User: The target is subunit C of molybdenum-containing formylmethanofuran dehydrogenase 1, from Candidatus Thorarchaeota.

Target sequence: MSRVGVEALLTSGRTLKQGRAMELGKLGPEYLKEVGICEMDKVTLEALGIDEGDTVRVETIHGSVVVMSKIDRRADPGVVFIPCGPYANAVTGSDTEATGMPNFKGVSAQLFAAKGENVPDVKELLKQMVEGT

Starting minibinder, 63 residues: SPHEKVYRLLRVLFRESGVSEDMAEKIKRVVELIIPPEEVKNEEDEEALREVARLAIEEFRRQ

Predicted starting complex, target first:
Amino acid sequence: MSRVGVEALLTSGRTLKQGRAMELGKLGPEYLKEVGICEMDKVTLEALGIDEGDTVRVETIHGSVVVMSKIDRRADPGVVFIPCGPYANAVTGSDTEATGMPNFKGVSAQLFAAKGENVPDVKELLKQMVEGT
Amino acid sequence: SPHEKVYRLLRVLFRESGVSEDMAEKIKRVVELIIPPEEVKNEEDEEALREVARLAIEEFRRQ
């Protein structure tokens, strides 16, 4: 199957919210909720045909992951952001650009509405990663 | 270093679980994507690491 998604530049970085959530427990529900998101501009959301809070599939040469969409009013057009963490790692690999450095490099991505799919929990994400090795 | 500490913890778990060296390399890569070694700073983090590693062992054996 070949399909054409919404093109975007995928970026990543560490956020203050995920830092606080991580102190409550790594891989806890609050942490996973804070890092299982993809922030995007409103135009990108509209092109996907989804509402904020709907799931989106992010695909790159490194892999694919389903995360929750969120509007960021400060996002550059066509630039999306997944906080550093296991979801970002699934689509950026383990390169240094995703390690919380002030990097502005990105990875080319295609985005798809992911209706009917949920953000994977740790077990599901781990299963996907194992299958991809 | 965090990497040395994490690898030591994983080595013990792999030995206790009877994990082959080849499988251990694959598990380590996946575990690092979920909980990077530099984020393991205290005993609670070490337990999270062990839990992720146990889940990874289980999943690889299911393959």

Where do they meet?

Advisor: The binder's second and third helices lie against a target helix carrying Leu126, Lys127, Met129 and Val130. The site extends to the target's Asn89 and loops around Lys26 and Glu97. All structures and binding changes here are computed predictions, not observations. Each step mutates the parent sequence, the best binder so far, and only improvements carry forward.

User: What does Glu32→Phe/Arg50→Lys do?

Advisor: Predicted affinity increases, making this the parent sequence. Position 32, in helix 2, only grazes target Asn89 before and after, and position 50 has no steady contact. Packing shifts elsewhere: binder Ile34 trades target Leu27 for Leu125, while binder Ile35 and Ala48 pick up Leu27. Neither mutation's own contacts explain the gain.

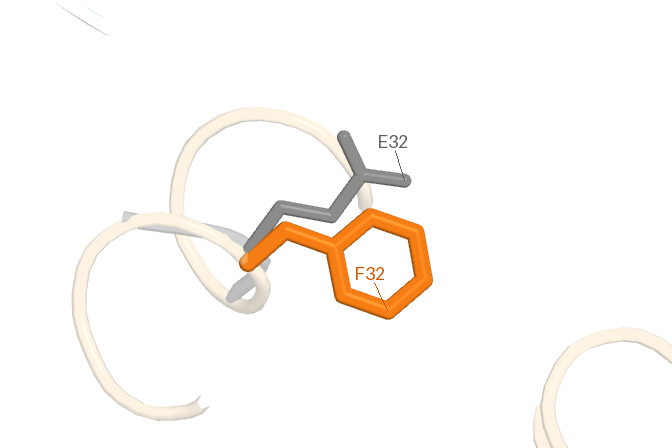
Glu32→Phe, with the old side chain gray and the new orange; target residues, blue in close-ups, are too distant to appear. Here and below, any dashes link polar atoms that lie close in one sampled model; the description keeps to bonds found in a majority of the models.

User: And Leu33→Trp/Pro36→Lys?

Advisor: The pair is predicted to bind worse. Trp33 keeps the backbone hydrogen bond to target Asn89 but stops packing against it, perhaps fitting less well than leucine. Lys36, in the following loop, barely reaches the target, and binder Glu39 loses its salt bridge to target Arg14.

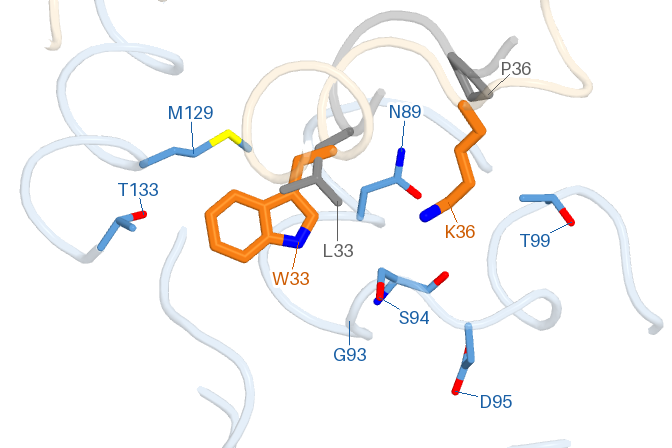
Leu33→Trp/Pro36→Lys, with target residues including Asn89, Ser94 and Met129.

User: What about Glu44→Thr/Ala48→Val, in helix 3?

Advisor: Predicted affinity is essentially unchanged, so the parent sequence stays. Position 44 makes no steady contact either way. Valine rests on target Leu27 as alanine does, suggesting that either small nonpolar side chain serves.

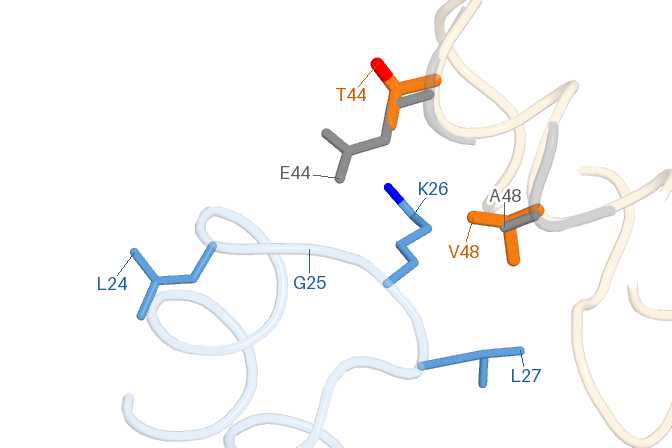
Glu44→Thr/Ala48→Val near target Lys26 and Leu27.

User: Phe32→Tyr/Glu59→Lys?

Advisor: Predicted affinity decreases sharply. Glu59, in helix 3, lies against target Lys127 and Val130, whereas lysine keeps only Val130, plausibly because two positive charges repel. Tyr32 also loses the faint touch on target Asn89 and may share the blame.

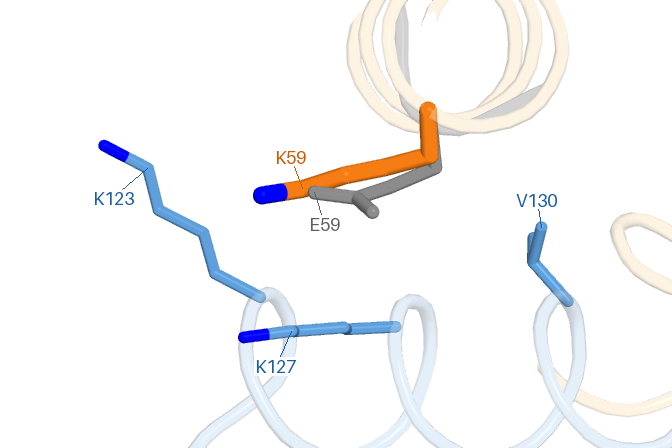
Glu59→Lys beside target Lys123, Lys127 and Val130.

User: How does Ser17→Glu/Glu38→Gly fare?

Advisor: It is predicted to boost binding and becomes the parent sequence. Position 17, in helix 1, stays off the interface. Glu38 sits in a loop near target Glu97, so glycine probably relieves repulsion, though it is not tested alone. The binder's N-terminus now joins in: Pro2 and His3 pack against target Thr99, and His3 hydrogen-bonds to the backbone of target Glu97. Binder Glu39 loses its salt bridge to target Arg14.

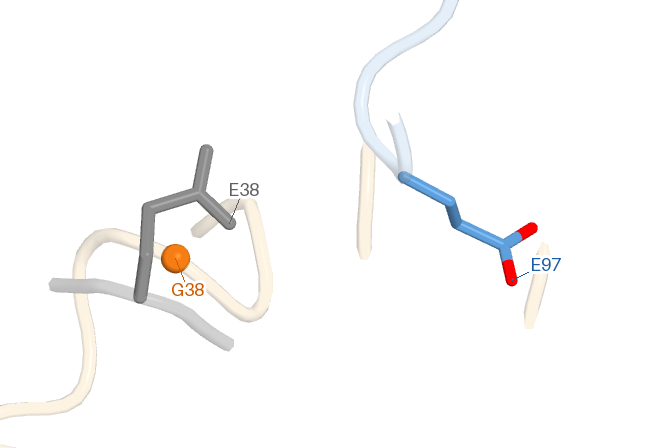
Glu38→Gly next to target Glu97.

User: Next, Ala48→Leu/Leu55→Met?

Advisor: Predicted affinity holds about level, and the parent sequence stands. Leu48 reaches target Lys26 as well as Leu27, while Met55 keeps target Lys123 but leaves Leu126. The N-terminal contacts also go, so gains and losses may cancel.

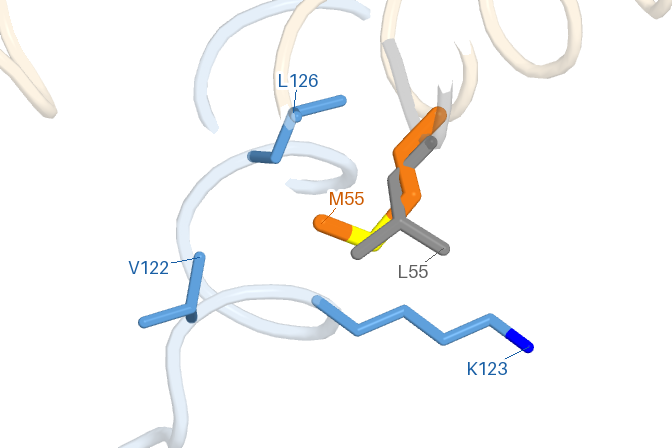
Leu55→Met with target Val122, Lys123 and Leu126.

User: Pro36→Val/Glu59→Asp?

Advisor: This is much less likely to bind, by the model. Val36 gives up proline's packing on target Thr96, and the binder's N-terminal contacts disappear. Asp59 keeps the negative charge yet loses target Lys127, so side-chain length may matter too.

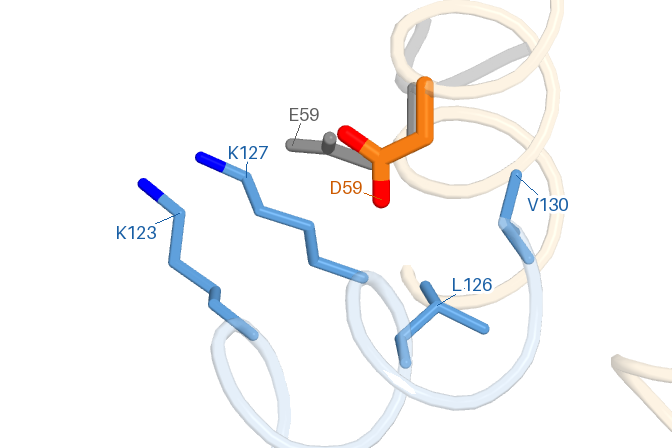
Glu59→Asp facing target Lys127 and Val130.

User: What happens with Phe60→Val/Arg62→Trp?

Advisor: Predicted affinity is lower. Valine still meets target Val130, but offers less nonpolar surface than the ring. Position 62 has no steady contact with either residue. Farther back along helix 3, Ala48 and Val52 slip off target Leu27.

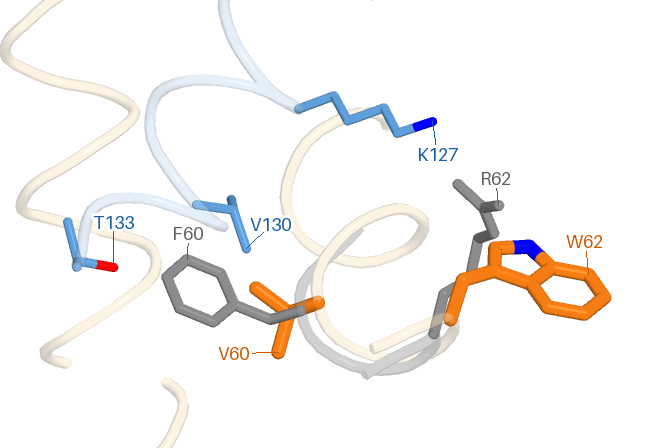
Phe60→Val/Arg62→Trp near target Lys127, Val130 and Thr133.

User: And at the two ends, Pro2→Leu/Gln63→Lys?

Advisor: Together they are predicted to diminish binding. Lys63 preserves glutamine's contacts with target Val130 and adds a hydrogen bond to target Thr133. However, Leu2 leaves target Thr99, and binder Phe32 loses the hold it now has on target Thr96 and Glu97. Those losses seem to outweigh the extra bond.

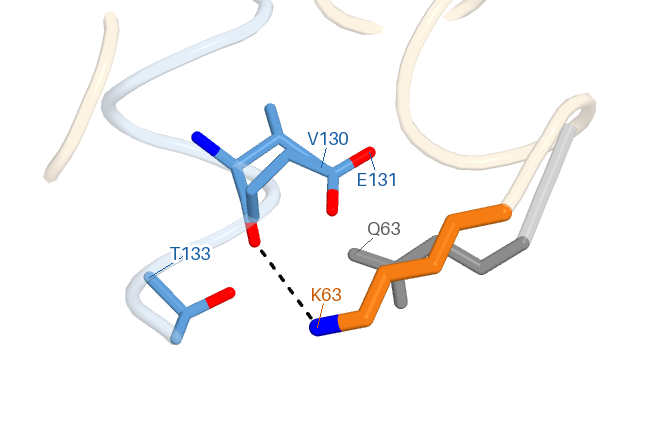
Gln63→Lys with target Val130, Glu131 and Thr133.

User: Lys28→Tyr/Phe60→Asn?

Advisor: Predicted affinity falls steeply. Small, polar Asn60 scarcely reaches target Val130, a poor match for that nonpolar side chain. In helix 2, Tyr28 loses lysine's slight contact with target Glu97, along with a potentially helpful positive charge.

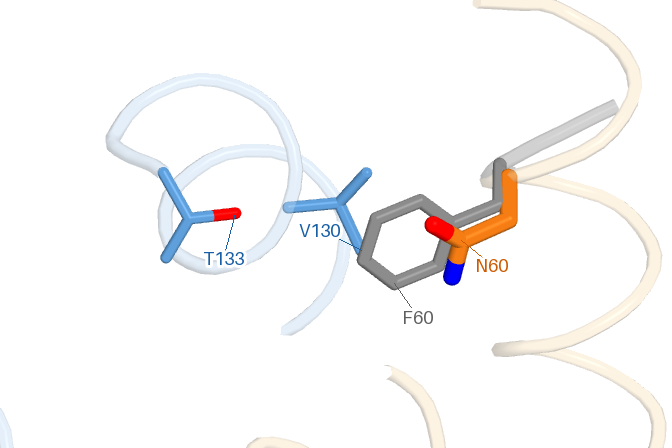
Phe60→Asn near target Val130 and Thr133.

User: How about Phe32→Trp/Ile34→Leu?

Advisor: The variant is predicted to bind worse. Leu34 retains isoleucine's nonpolar partners, target Leu125, Leu126 and Met129. Trp32 loses both the backbone hydrogen bond to target Thr96 and the packing on target Glu97, and the N-terminal contacts go too. The larger ring is the likelier cause.

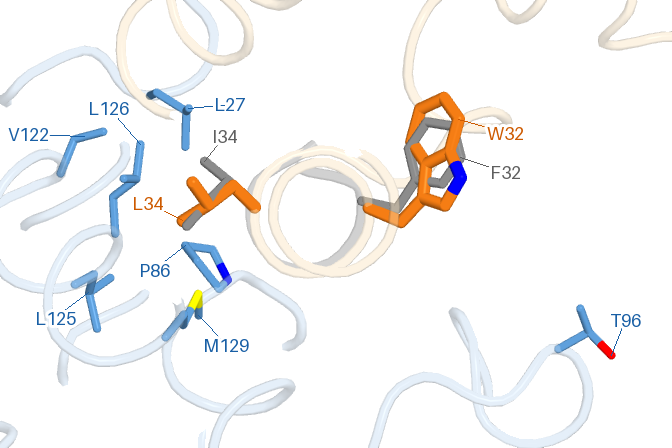
Phe32→Trp/Ile34→Leu, with target residues including Thr96, Leu125, Leu126 and Met129.

User: Lys28→Ala/Phe32→Glu?

Advisor: Predicted affinity is far lower. Restoring glutamate at 32 forfeits the contacts with target Thr96 and Glu97, while Ala28 no longer brushes Glu97. Both mutations make the binder more negative near that acidic residue, which may also explain why its N-terminus lets go.

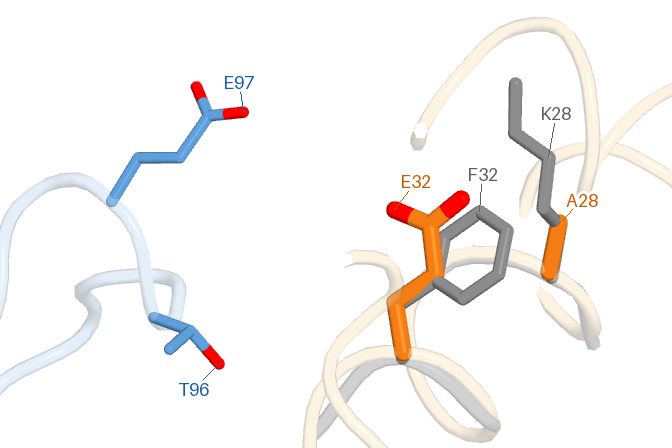
Lys28→Ala/Phe32→Glu by target Thr96 and Glu97.

User: What does Pro37→Thr/Phe60→Ile give?

Advisor: A large decrease in predicted affinity. Pro37 packs against target Glu97, but threonine makes no steady contact, and binder Phe32 loses its bond to target Thr96. Proline's rigidity may hold this loop in shape. Ile60 still touches target Val130, though without the ring's broad face.

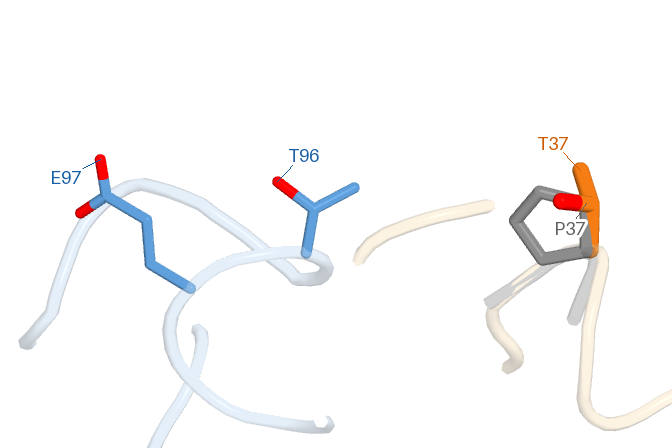
Pro37→Thr near target Thr96 and Glu97.

User: Val30→Ile/Arg62→Gln?

Advisor: By the model, it is less likely to bind. Ile30, in helix 2, adds target Val130 to its contact with Met129, and position 62 stays clear. Yet binder Pro2 and Phe32 come away from the target's Thr96–Thr99 loop. The extra bulk may nudge the binder out of place.

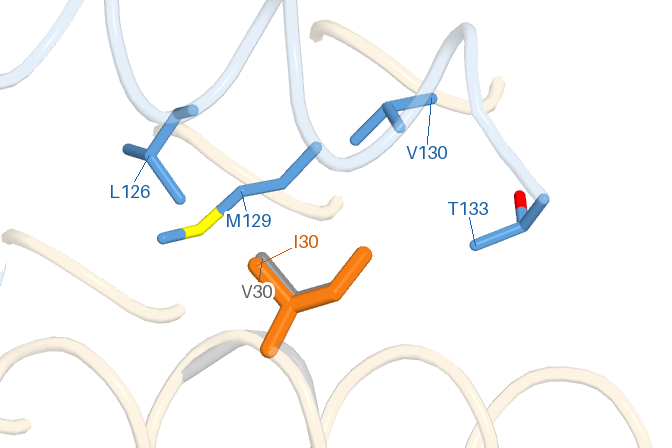
Val30→Ile with target Leu126, Met129, Val130 and Thr133.

User: And Ile35→Tyr/Phe60→Trp?

Advisor: These are predicted to diminish binding greatly. Tyr35 packs against target Lys26 and Leu27, where isoleucine only skims Leu27, and Trp60 reaches target Thr133 as well as Val130. Meanwhile, the binder's N-terminus leaves target Thr99 and Phe32 loses its hydrogen bond. Bigger rings apparently gain local contact at the expense of overall fit.

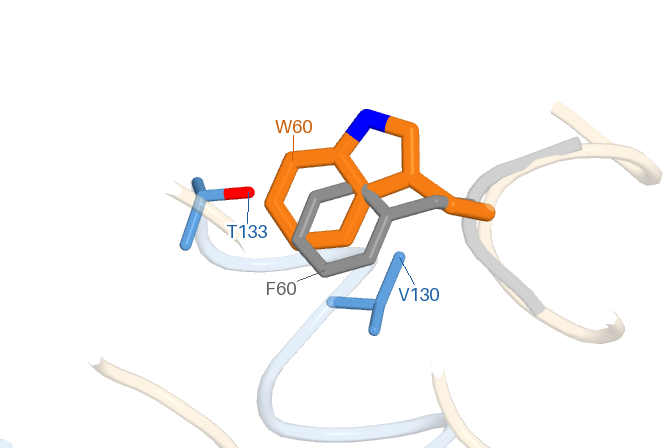
Phe60→Trp against target Val130 and Thr133.

User: Leu55→Val/Glu59→Asp?

Advisor: Predicted affinity decreases. Val55 keeps both of leucine's partners, target Lys123 and Leu126. Asp59 again falls short of target Lys127, which strengthens the inference that glutamate's reach matters. Contacts with target Thr96 and Thr99 are lost as well.

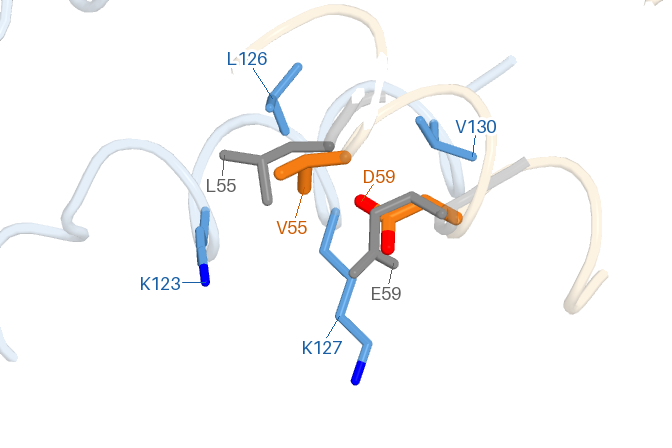
Leu55→Val/Glu59→Asp along target Lys123, Leu126, Lys127 and Val130.

User: What about Leu55→Met/Arg62→Lys?

Advisor: There is no real change in predicted affinity, and the parent sequence remains. Flexible, nonpolar methionine covers target Lys123 and Leu126 as leucine does. Lys62 comes near the like-charged target Lys123 without evident cost.

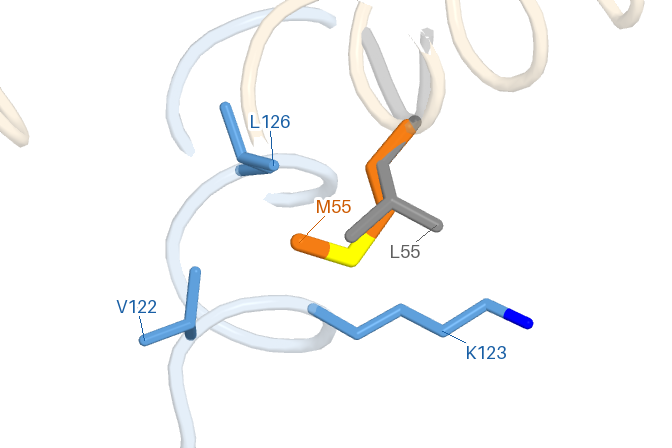
Leu55→Met beside target Val122, Lys123 and Leu126.

User: Leu33→Thr/Phe60→Ile?

Advisor: This step is predicted to bind worse. Thr33 keeps leucine's contacts with target Asn89 and Met129 and adds Ala90, while Ile60 stays on target Val130. Both bring less nonpolar surface, a possible reason, and the binder's N-terminus also comes off target Thr99.

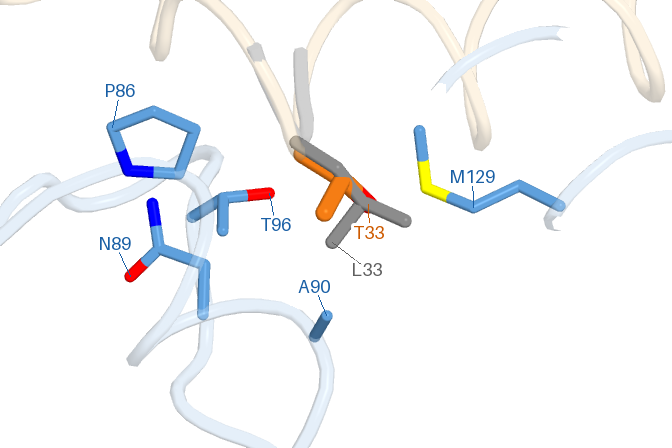
Leu33→Thr, with target residues including Asn89, Ala90 and Met129.

User: Leu33→Asn/Val52→Lys?

Advisor: It is far less likely to bind, by the model, and no reliable bound arrangement emerges, so the new contacts are unknown. In the parent sequence, Leu33 packs against target Asn89 and Met129, and Val52 against target Leu27 and Leu126. Putting polar and charged groups into these largely nonpolar spots is probably costly.

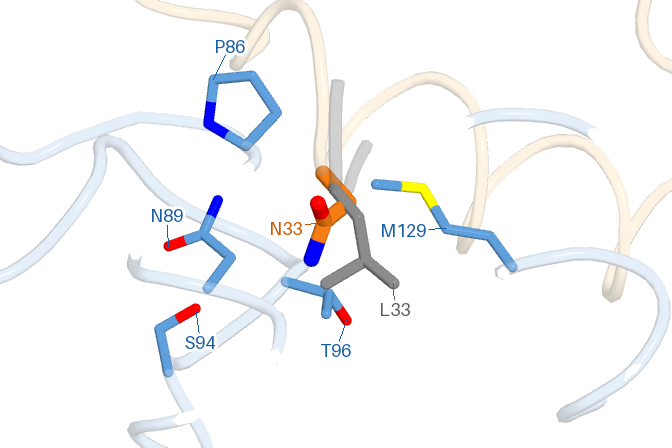
Leu33→Asn in an uncertain placement, with target residues including Asn89 and Met129.

User: Which design is best overall?

Advisor: The one carrying Ser17→Glu/Glu32→Phe/Glu38→Gly/Arg50→Lys. Its predicted affinity is far higher than the starting design's, and its interface is modelled with confidence.

Final sequence: SPHEKVYRLLRVLFREEGVSEDMAEKIKRVVFLIIPPGEVKNEEDEEALKEVARLAIEEFRRQ

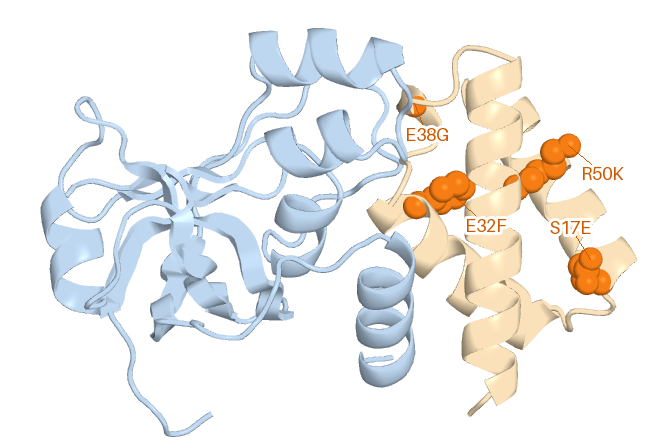
The final complex, with the target pale blue, the binder pale orange and the side chains that differ from the start as orange spheres.

User: So what does this target want from a binder?

Advisor: The predictions favor a nonpolar core, with binder Val30, Leu33, Ile34, Val52 and Leu55 covering target Leu27, Leu125, Leu126 and Met129. Methionine is tolerated at 55, and valine or leucine at 48. Binder Phe60 suits target Val130, as every variant replacing it is predicted to bind worse.

At the edges, they favor opposite charges: binder Asp45 pairing with target Lys26, and full-length Glu59 beside target Lys127. The target's Thr96–Thr99 loop is best served by binder Phe32, Pro36, Pro37 and the N-terminal Pro2 and His3, with uncharged glycine at 38.

They disfavor acidic side chains near target Glu97, lysine or aspartate at 59, polar groups in the core, and added bulk that pulls the binder off that loop. Because every step pairs two mutations, these preferences for individual positions remain inferences.